Designing a minibinder against an Escherichia Imm8 family immunity protein

Target, the Imm8 family protein or possibly one domain of it: MRLVIKFACVADGVNLRLWEPVDRRTIAEFIYLEIGEKGTKRTDGFTIRVATPQGLKKISTDNGIIAARPLVIMDEYNFHELWKWLECIVSSWLC

Starting binder, 89 residues: LPKRPVKAVLNASPDDDDGELRVRLFIHDRNGNLHVISVPADDAPSAHIERLEQDGDDFRATVRTDDGRVLHFRARVVGDEVEYEVSEN

Folding the sequences together gives this model.
Amino acid sequence: MRLVIKFACVADGVNLRLWEPVDRRTIAEFIYLEIGEKGTKRTDGFTIRVATPQGLKKISTDNGIIAARPLVIMDEYNFHELWKWLECIVSSWLC
Amino acid sequence: LPKRPVKAVLNASPDDDDGELRVRLFIHDRNGNLHVISVPADDAPSAHIERLEQDGDDFRATVRTDDGRVLHFRARVVGDEVEYEVSEN
Repeated sequence: MRLVIKFACVADGVNLRLWEPVDRRTIAEFIYLEIGEKGTKRTDGFTIRVATPQGLKKISTDNGIIAARPLVIMDEYNFHELWKWLECIVSSWLC
Repeated sequence: LPKRPVKAVLNASPDDDDGELRVRLFIHDRNGNLHVISVPADDAPSAHIERLEQDGDDFRATVRTDDGRVLHFRARVVGDEVEYEVSEN
């Protein structure tokens, strides 16, 4: 059994590979993932929040409370680094 | 504290594994959390949103695929969860 990321997007459905923030240092985005066995149609959906320190400051100022679980913090948004981390986590779910 | 408005976005896009179209309803609840309803629309190359209506915490949506199928979404935000039903004509 091999789990793979079958779909990843930001909260409005833009594919994560196609999405770029206005400012890589100031983000706080929900990322939605669909994960399942390679070649099968069944998936499980997961939501995480990815943020930078500057992005967290904007969220707390606007809303006062951050209640995202899990929360992933990056110094600066980079798709390649985020994707490598996501694949690492998903592959470890069988170990 | 004032609650945020409940809102929804519909999106139709392919799965990255097998390329099959899926229709996804993204619902933001009053606490700002994201809920996603995702259903397959196999064999259709694309789809478009004919209707997305909100009445308080209730949502109704209609999506038509290019091969002529119609998907009907009904969803309701109940506390911190979403109850939903999807049907096809």

The site lies mostly on the target's strands. It includes a largely nonpolar patch (F7, C9, V10, A11, G13, F30, I31 and Y32), the acidic D12 and E34, and the basic K6, along with a loop carrying K38, G39 and K41. The binder meets it with three strands and their adjoining loops.

All structures and binding outcomes here are computed, and none is measured. Each design adds mutations to the baseline, the best sequence so far, and is compared with it.

1. What does D15E+R24V do to the starting binder? Prediction: affinity is much lower, and neither mutation is kept. On the binder's second strand, R24 lies against target F7 and forms a salt bridge with target E34, whereas valine meets target Y32. On the first strand, D15E trades contact with target K6 for a faint touch on target K38. The binder shifts, and its D16 loses a backbone hydrogen bond to target K6. The missing salt bridge is a plausible cause, but either mutation could contribute.

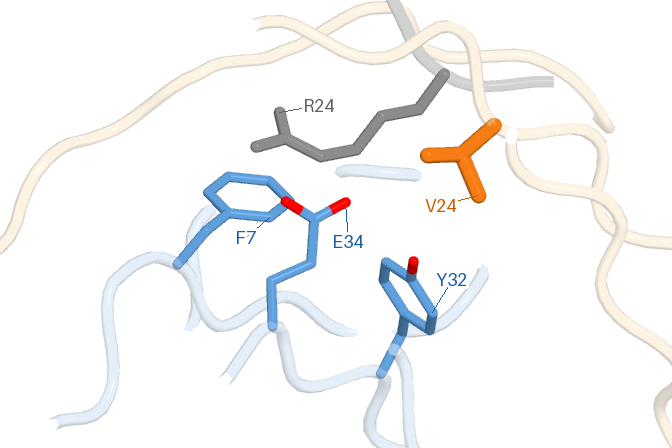
Binder R24V near target F7, Y32 and E34, with the old side chain gray, the new one orange and target residues blue. Each close-up shows one of several predicted models, with close polar atoms joined by dashes; the description keeps to bonds found in a majority of the models.

2. How does F26W, on the second strand, fare? Prediction: the effect is strongly negative. Tryptophan keeps phenylalanine's contacts with target C9, A11, G13 and Y32 but loses target D12. Binder V9 also leaves target D12, and binder D15 leaves target K6. The larger ring may be too bulky for the neighboring strand to settle.

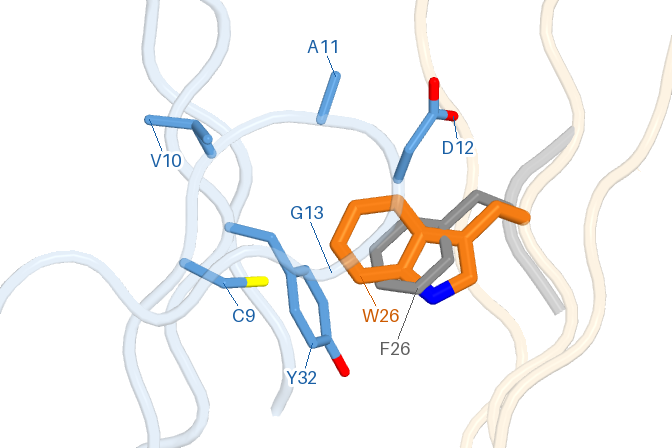
Binder F26W with target C9, A11, D12, G13 and Y32.

3. What follows from the loop mutation D18T? Prediction: affinity is higher, and this becomes the baseline. Aspartate only grazes target K41, while threonine rests against target G39. Binder D15 gains a salt bridge to target K6, binder D16 settles against that lysine, and binder D17 reaches target V4. A better-seated loop seems to outweigh the loss of contacts with target N15 and A11.

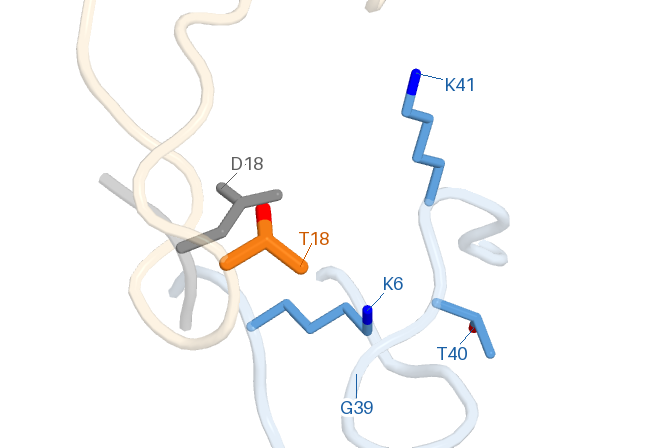
Binder D18T with target K6, G39, T40 and K41.

4. How does P2I+S38R compare? Prediction: the effect is negative. Binder position 2, in a loop, makes no lasting contact either way. On the third strand, S38 hydrogen-bonds to target E34; arginine instead lies against it and bonds to target T43. Despite new contacts elsewhere, the salt bridges from binder R22 to target E34 and from binder D15 to target K6 disappear. Another arginine may crowd the charged network.

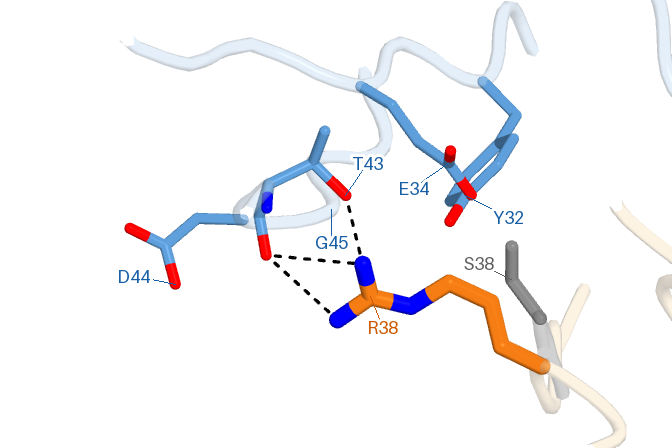
Binder S38R with target Y32, E34 and T43.

5. What happens with N11I+L34Y? Prediction: affinity is lower. Isoleucine on the first strand firms up a faint contact with target G13. On the third strand, tyrosine keeps leucine's contacts with target A11 and T47 and bonds to the backbone of target A11, but exchanges target F30 for Y32. Binder F26 loses that same Y32, so the two binder rings may compete, although neither mutation is tested alone.

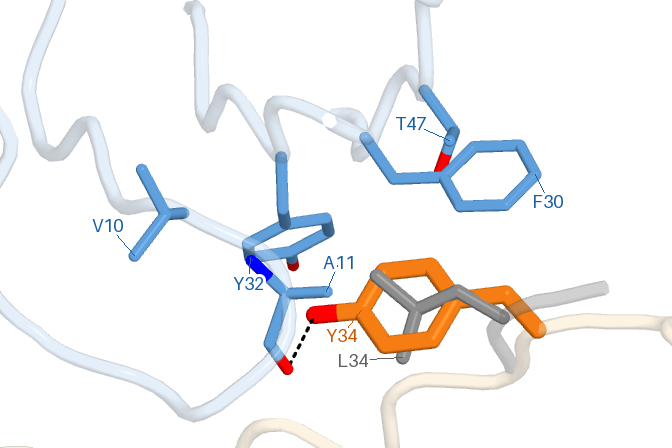
Binder L34Y with target A11, F30, Y32 and T47.

6. What is the effect of D15A? Prediction: it is negative. Alanine cannot form the salt bridge to target K6 and only brushes target K6 and F7. Binder D17 also loses target V4 and its salt bridge to target K38. The aspartate at the end of this stretch of strand probably both pairs with a lysine and helps position the following loop.

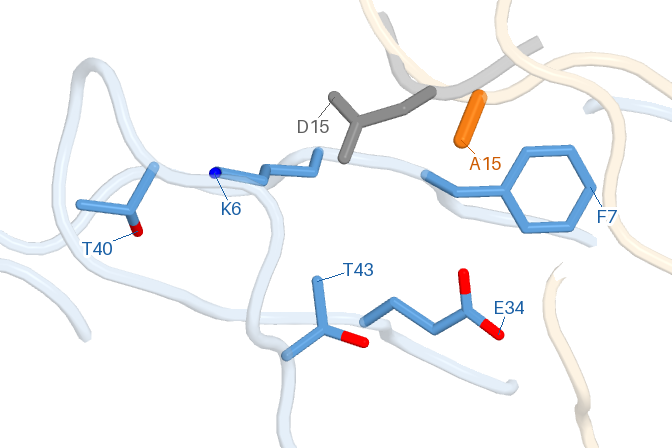
Binder D15A with target K6, F7, E34, T40 and T43.

7. How does N11K fare? Prediction: affinity is about the same, so N11 stays. Asparagine skims target F7 and G13, while lysine makes fuller contact with that glycine. Binder F26 again loses target Y32, which suggests that this loss alone does not explain design 5.

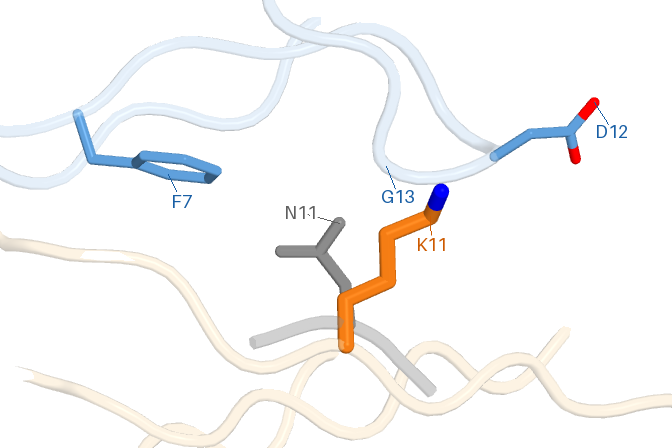
Binder N11K with target F7, D12 and G13.

8. What does R22E, on the second strand, do? Prediction: affinity is far lower. Arginine forms a salt bridge with target E34, whereas glutamate finds no stable partner. The bridge from binder D15 to target K6 also goes, and new contacts with target F7 and G13 do not compensate. Replacing attraction to target E34 with repulsion is the likely cost.

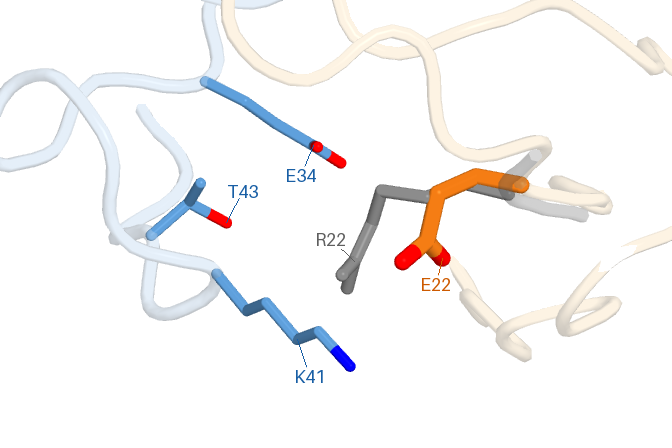
Binder R22E with target E34, K41 and T43.

9. What comes of R24I+F26N? Prediction: a large negative effect. In the baseline, R24 engages target F7 and E34, and F26 covers target C9, G13 and Y32. The mutant cannot be placed reliably on the target, so its contacts are unknown. Removing a positive charge and a nonpolar ring together may leave the second strand too little to hold on with.

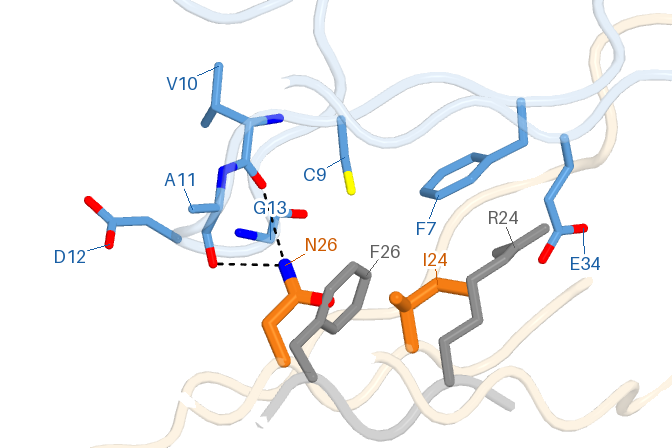
Binder R24I+F26N with target F7, C9, G13 and E34.

10. How does D17F+S38K compare? Prediction: affinity is much lower. In the binder's loop, D17 forms salt bridges with target K6 and K38, touches target V4 and hydrogen-bonds to the backbone of target G39. Phenylalanine retains only contact with target K6, which binder D15 now loses. S38K, like S38R, swaps a hydrogen bond to target E34 for bonds to target T43. Both mutations may carry a cost.

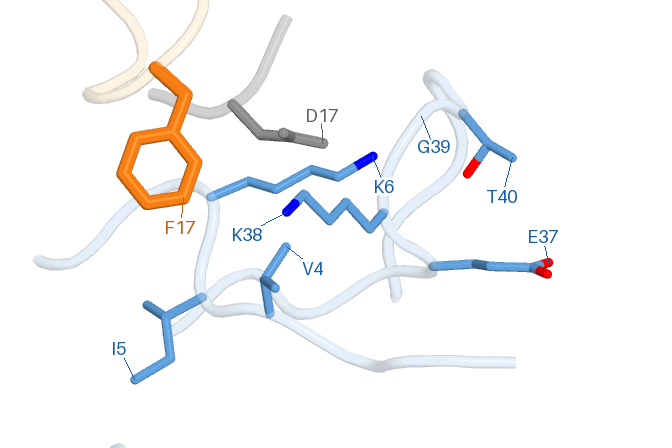
Binder D17F with target V4, K6, K38 and G39.

11. What happens with V6A+P14V? Prediction: there is essentially no change, and the baseline stands. Binder loop position 6 has no regular contact as either residue. On the first strand, proline 14 grazes target F7, and valine grazes target K6 and F7. Both positions appear peripheral.

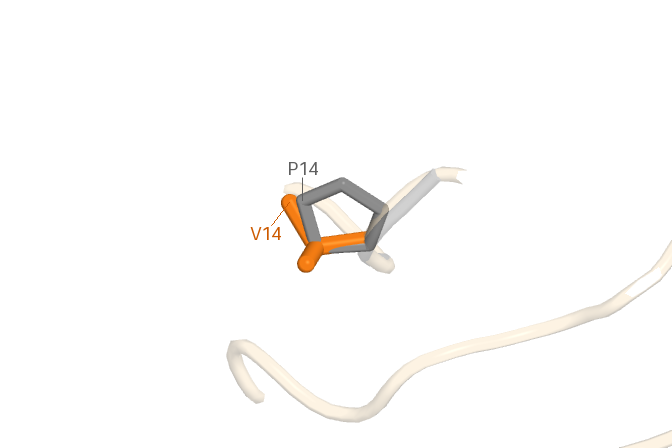
Binder P14V, with no target residue close enough to be drawn.

12. What does V9I+D17S do? Prediction: the effect is negative. On the first strand, isoleucine touches target D12 just as valine does. Serine, however, gives up the aspartate's salt bridges and hydrogen bond, and scarcely reaches target K6. Binder D15 loses its bridge to that lysine too. The missing charge is the likelier cause, though the pair does not isolate it.

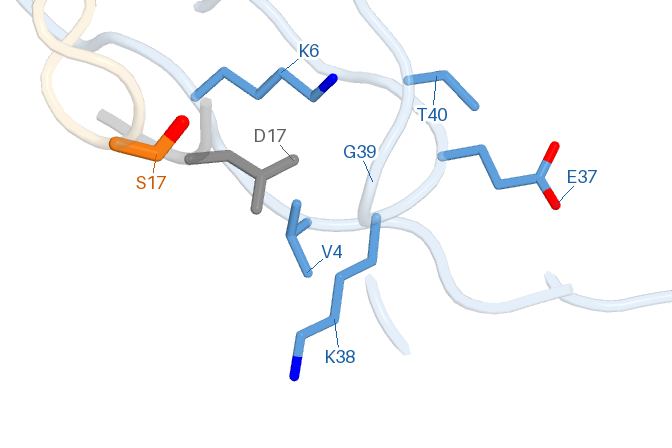
Binder D17S with target V4, K6, K38 and G39.

13. How does D17Y fare by itself? Prediction: affinity is lower. Tyrosine still lies against target V4, K6 and K38, but forms neither the salt bridges nor the hydrogen bond to target G39. Binder D15 again loses its bridge. Taken with phenylalanine and serine, this suggests that the spot between the lysines calls for negative charge, which bulk or a hydroxyl cannot replace.

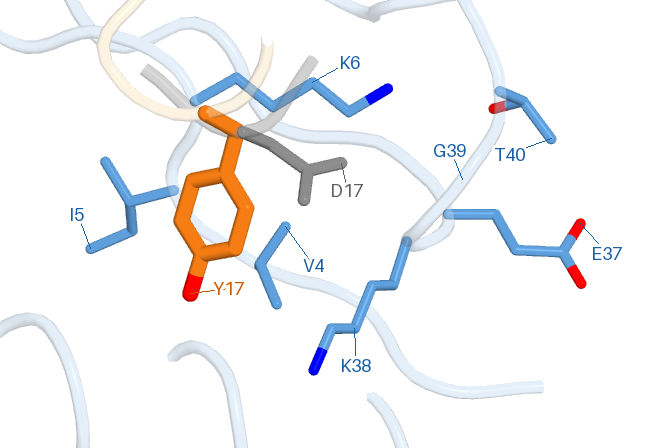
Binder D17Y with target V4, K6, K38 and G39.

14. What follows from E20D, on the second strand? Prediction: affinity is roughly unchanged, and E20 stays. Glutamate forms a salt bridge with target K41, which the shorter aspartate hardly reaches. This bridge seems to add little, perhaps because a flexible lysine is about as well served by water.

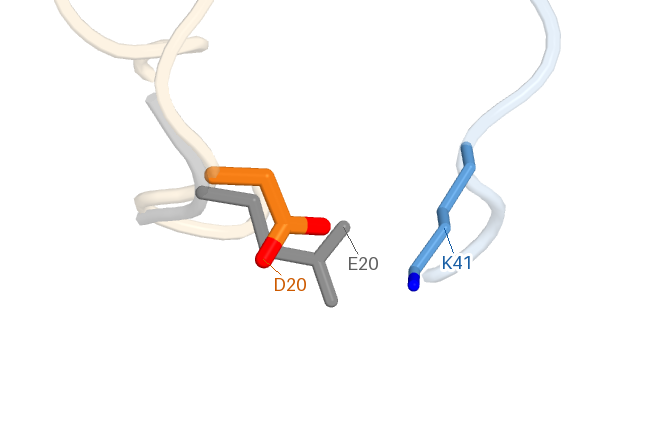
Binder E20D with target K41.

15. What is the effect of F26V+H28T? Prediction: it is positive, and both mutations join D18T in the baseline. On the second strand, valine keeps target G13 but gives up the ring's contacts with target C9 and Y32. Threonine keeps histidine's contact with target A11 and adds hydrogen bonds to the backbone and side chain of target D12. Binder K7 gains a salt bridge to that aspartate, and binder R22 bonds to the backbone of target K41. Smaller, branched side chains suit strands and may allow a closer fit, but the credit belongs to the pair.

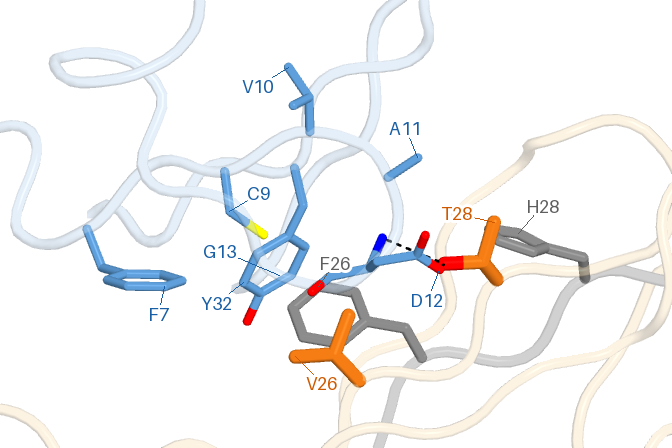
Binder F26V+H28T with target C9, A11, D12, G13 and Y32.

16. How does L34T compare? Prediction: affinity is lower. In this baseline, leucine spans target C9, V10, A11, F30, I31 and Y32, of which threonine reaches only the tyrosine. With design 5, this suggests that leucine fits the nonpolar patch better than either a short polar side chain or a large ring.

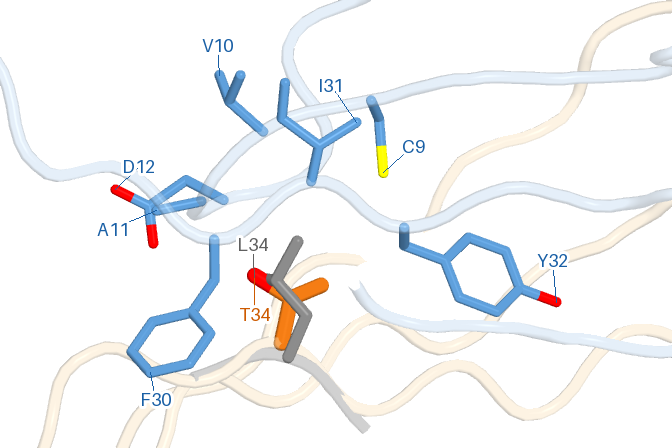
Binder L34T with target C9, V10, A11, F30, I31 and Y32.

17. What comes of D16E+V26T? Prediction: the effect is about neutral, and neither is kept. In the loop, glutamate preserves the backbone hydrogen bond to target K6 and adds a salt bridge to target R17. Threonine, similar to valine in size, touches target D12 as well as G13. Binder T28 loses target A11 and binder L34 loses target C9, so gains and losses may cancel.

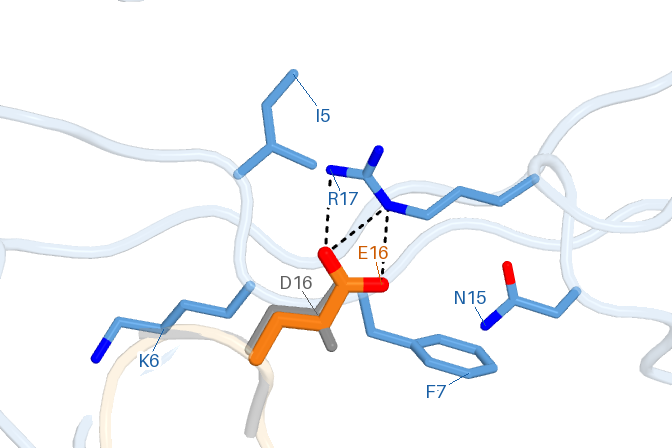
Binder D16E with target K6, N15 and R17.

18. What does V6I+H48E do? Prediction: affinity stays about level, and the baseline is retained. Neither binder position 6, in a loop, nor 48, on the fourth strand, contacts the target consistently before or after, which probably explains the result.

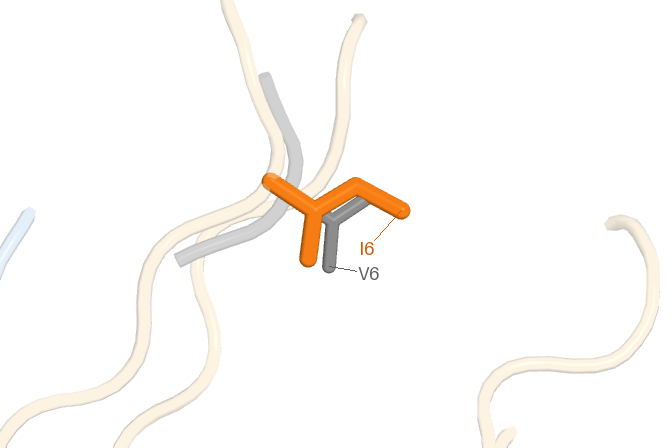
Binder V6I, with no target residue near enough to be drawn.

The best design overall is design 15, carrying D18T+F26V+H28T. Its predicted affinity is far higher than the starting binder's, and its interface is modelled with confidence.

Final binder: LPKRPVKAVLNASPDDDTGELRVRLVITDRNGNLHVISVPADDAPSAHIERLEQDGDDFRATVRTDDGRVLHFRARVVGDEVEYEVSEN

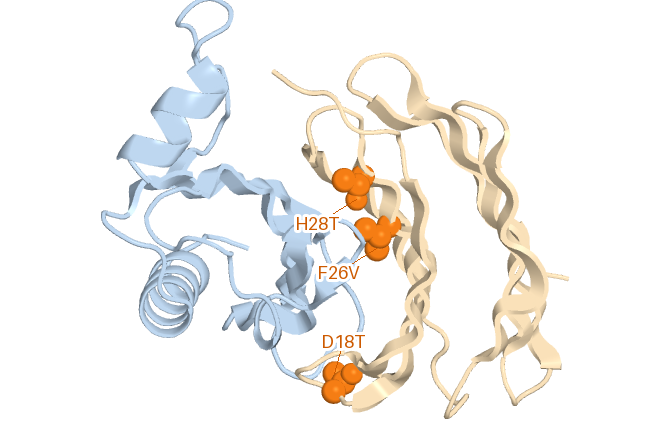
The whole final complex, with the target pale blue, the binder pale orange and the side chains of D18T+F26V+H28T as orange spheres.

Against this target, the predictions favor matching charges on both sides of the interface. Binder D15 and D17 supply acids for target K6, with D17 also reaching target K38. Beside them, binder D16 bonds through its backbone to target K6, and a neutral T18 rests on target G39. Binder R22 and R24 supply positive charge for target E34, supported by a small hydrogen-bonding serine at binder position 38.

Over the nonpolar patch, the predictions favor leucine at binder position 34 and a compact residue at 26, paired with a threonine at 28 that bonds to target D12. They argue against removing the acid at binder position 15 or 17, reversing the charge at 22, enlarging the ring at 26 or placing a short polar residue at 34. Nonpolar replacements at 24 and long basic side chains at 38 also look unfavorable, though that evidence comes only from paired mutations.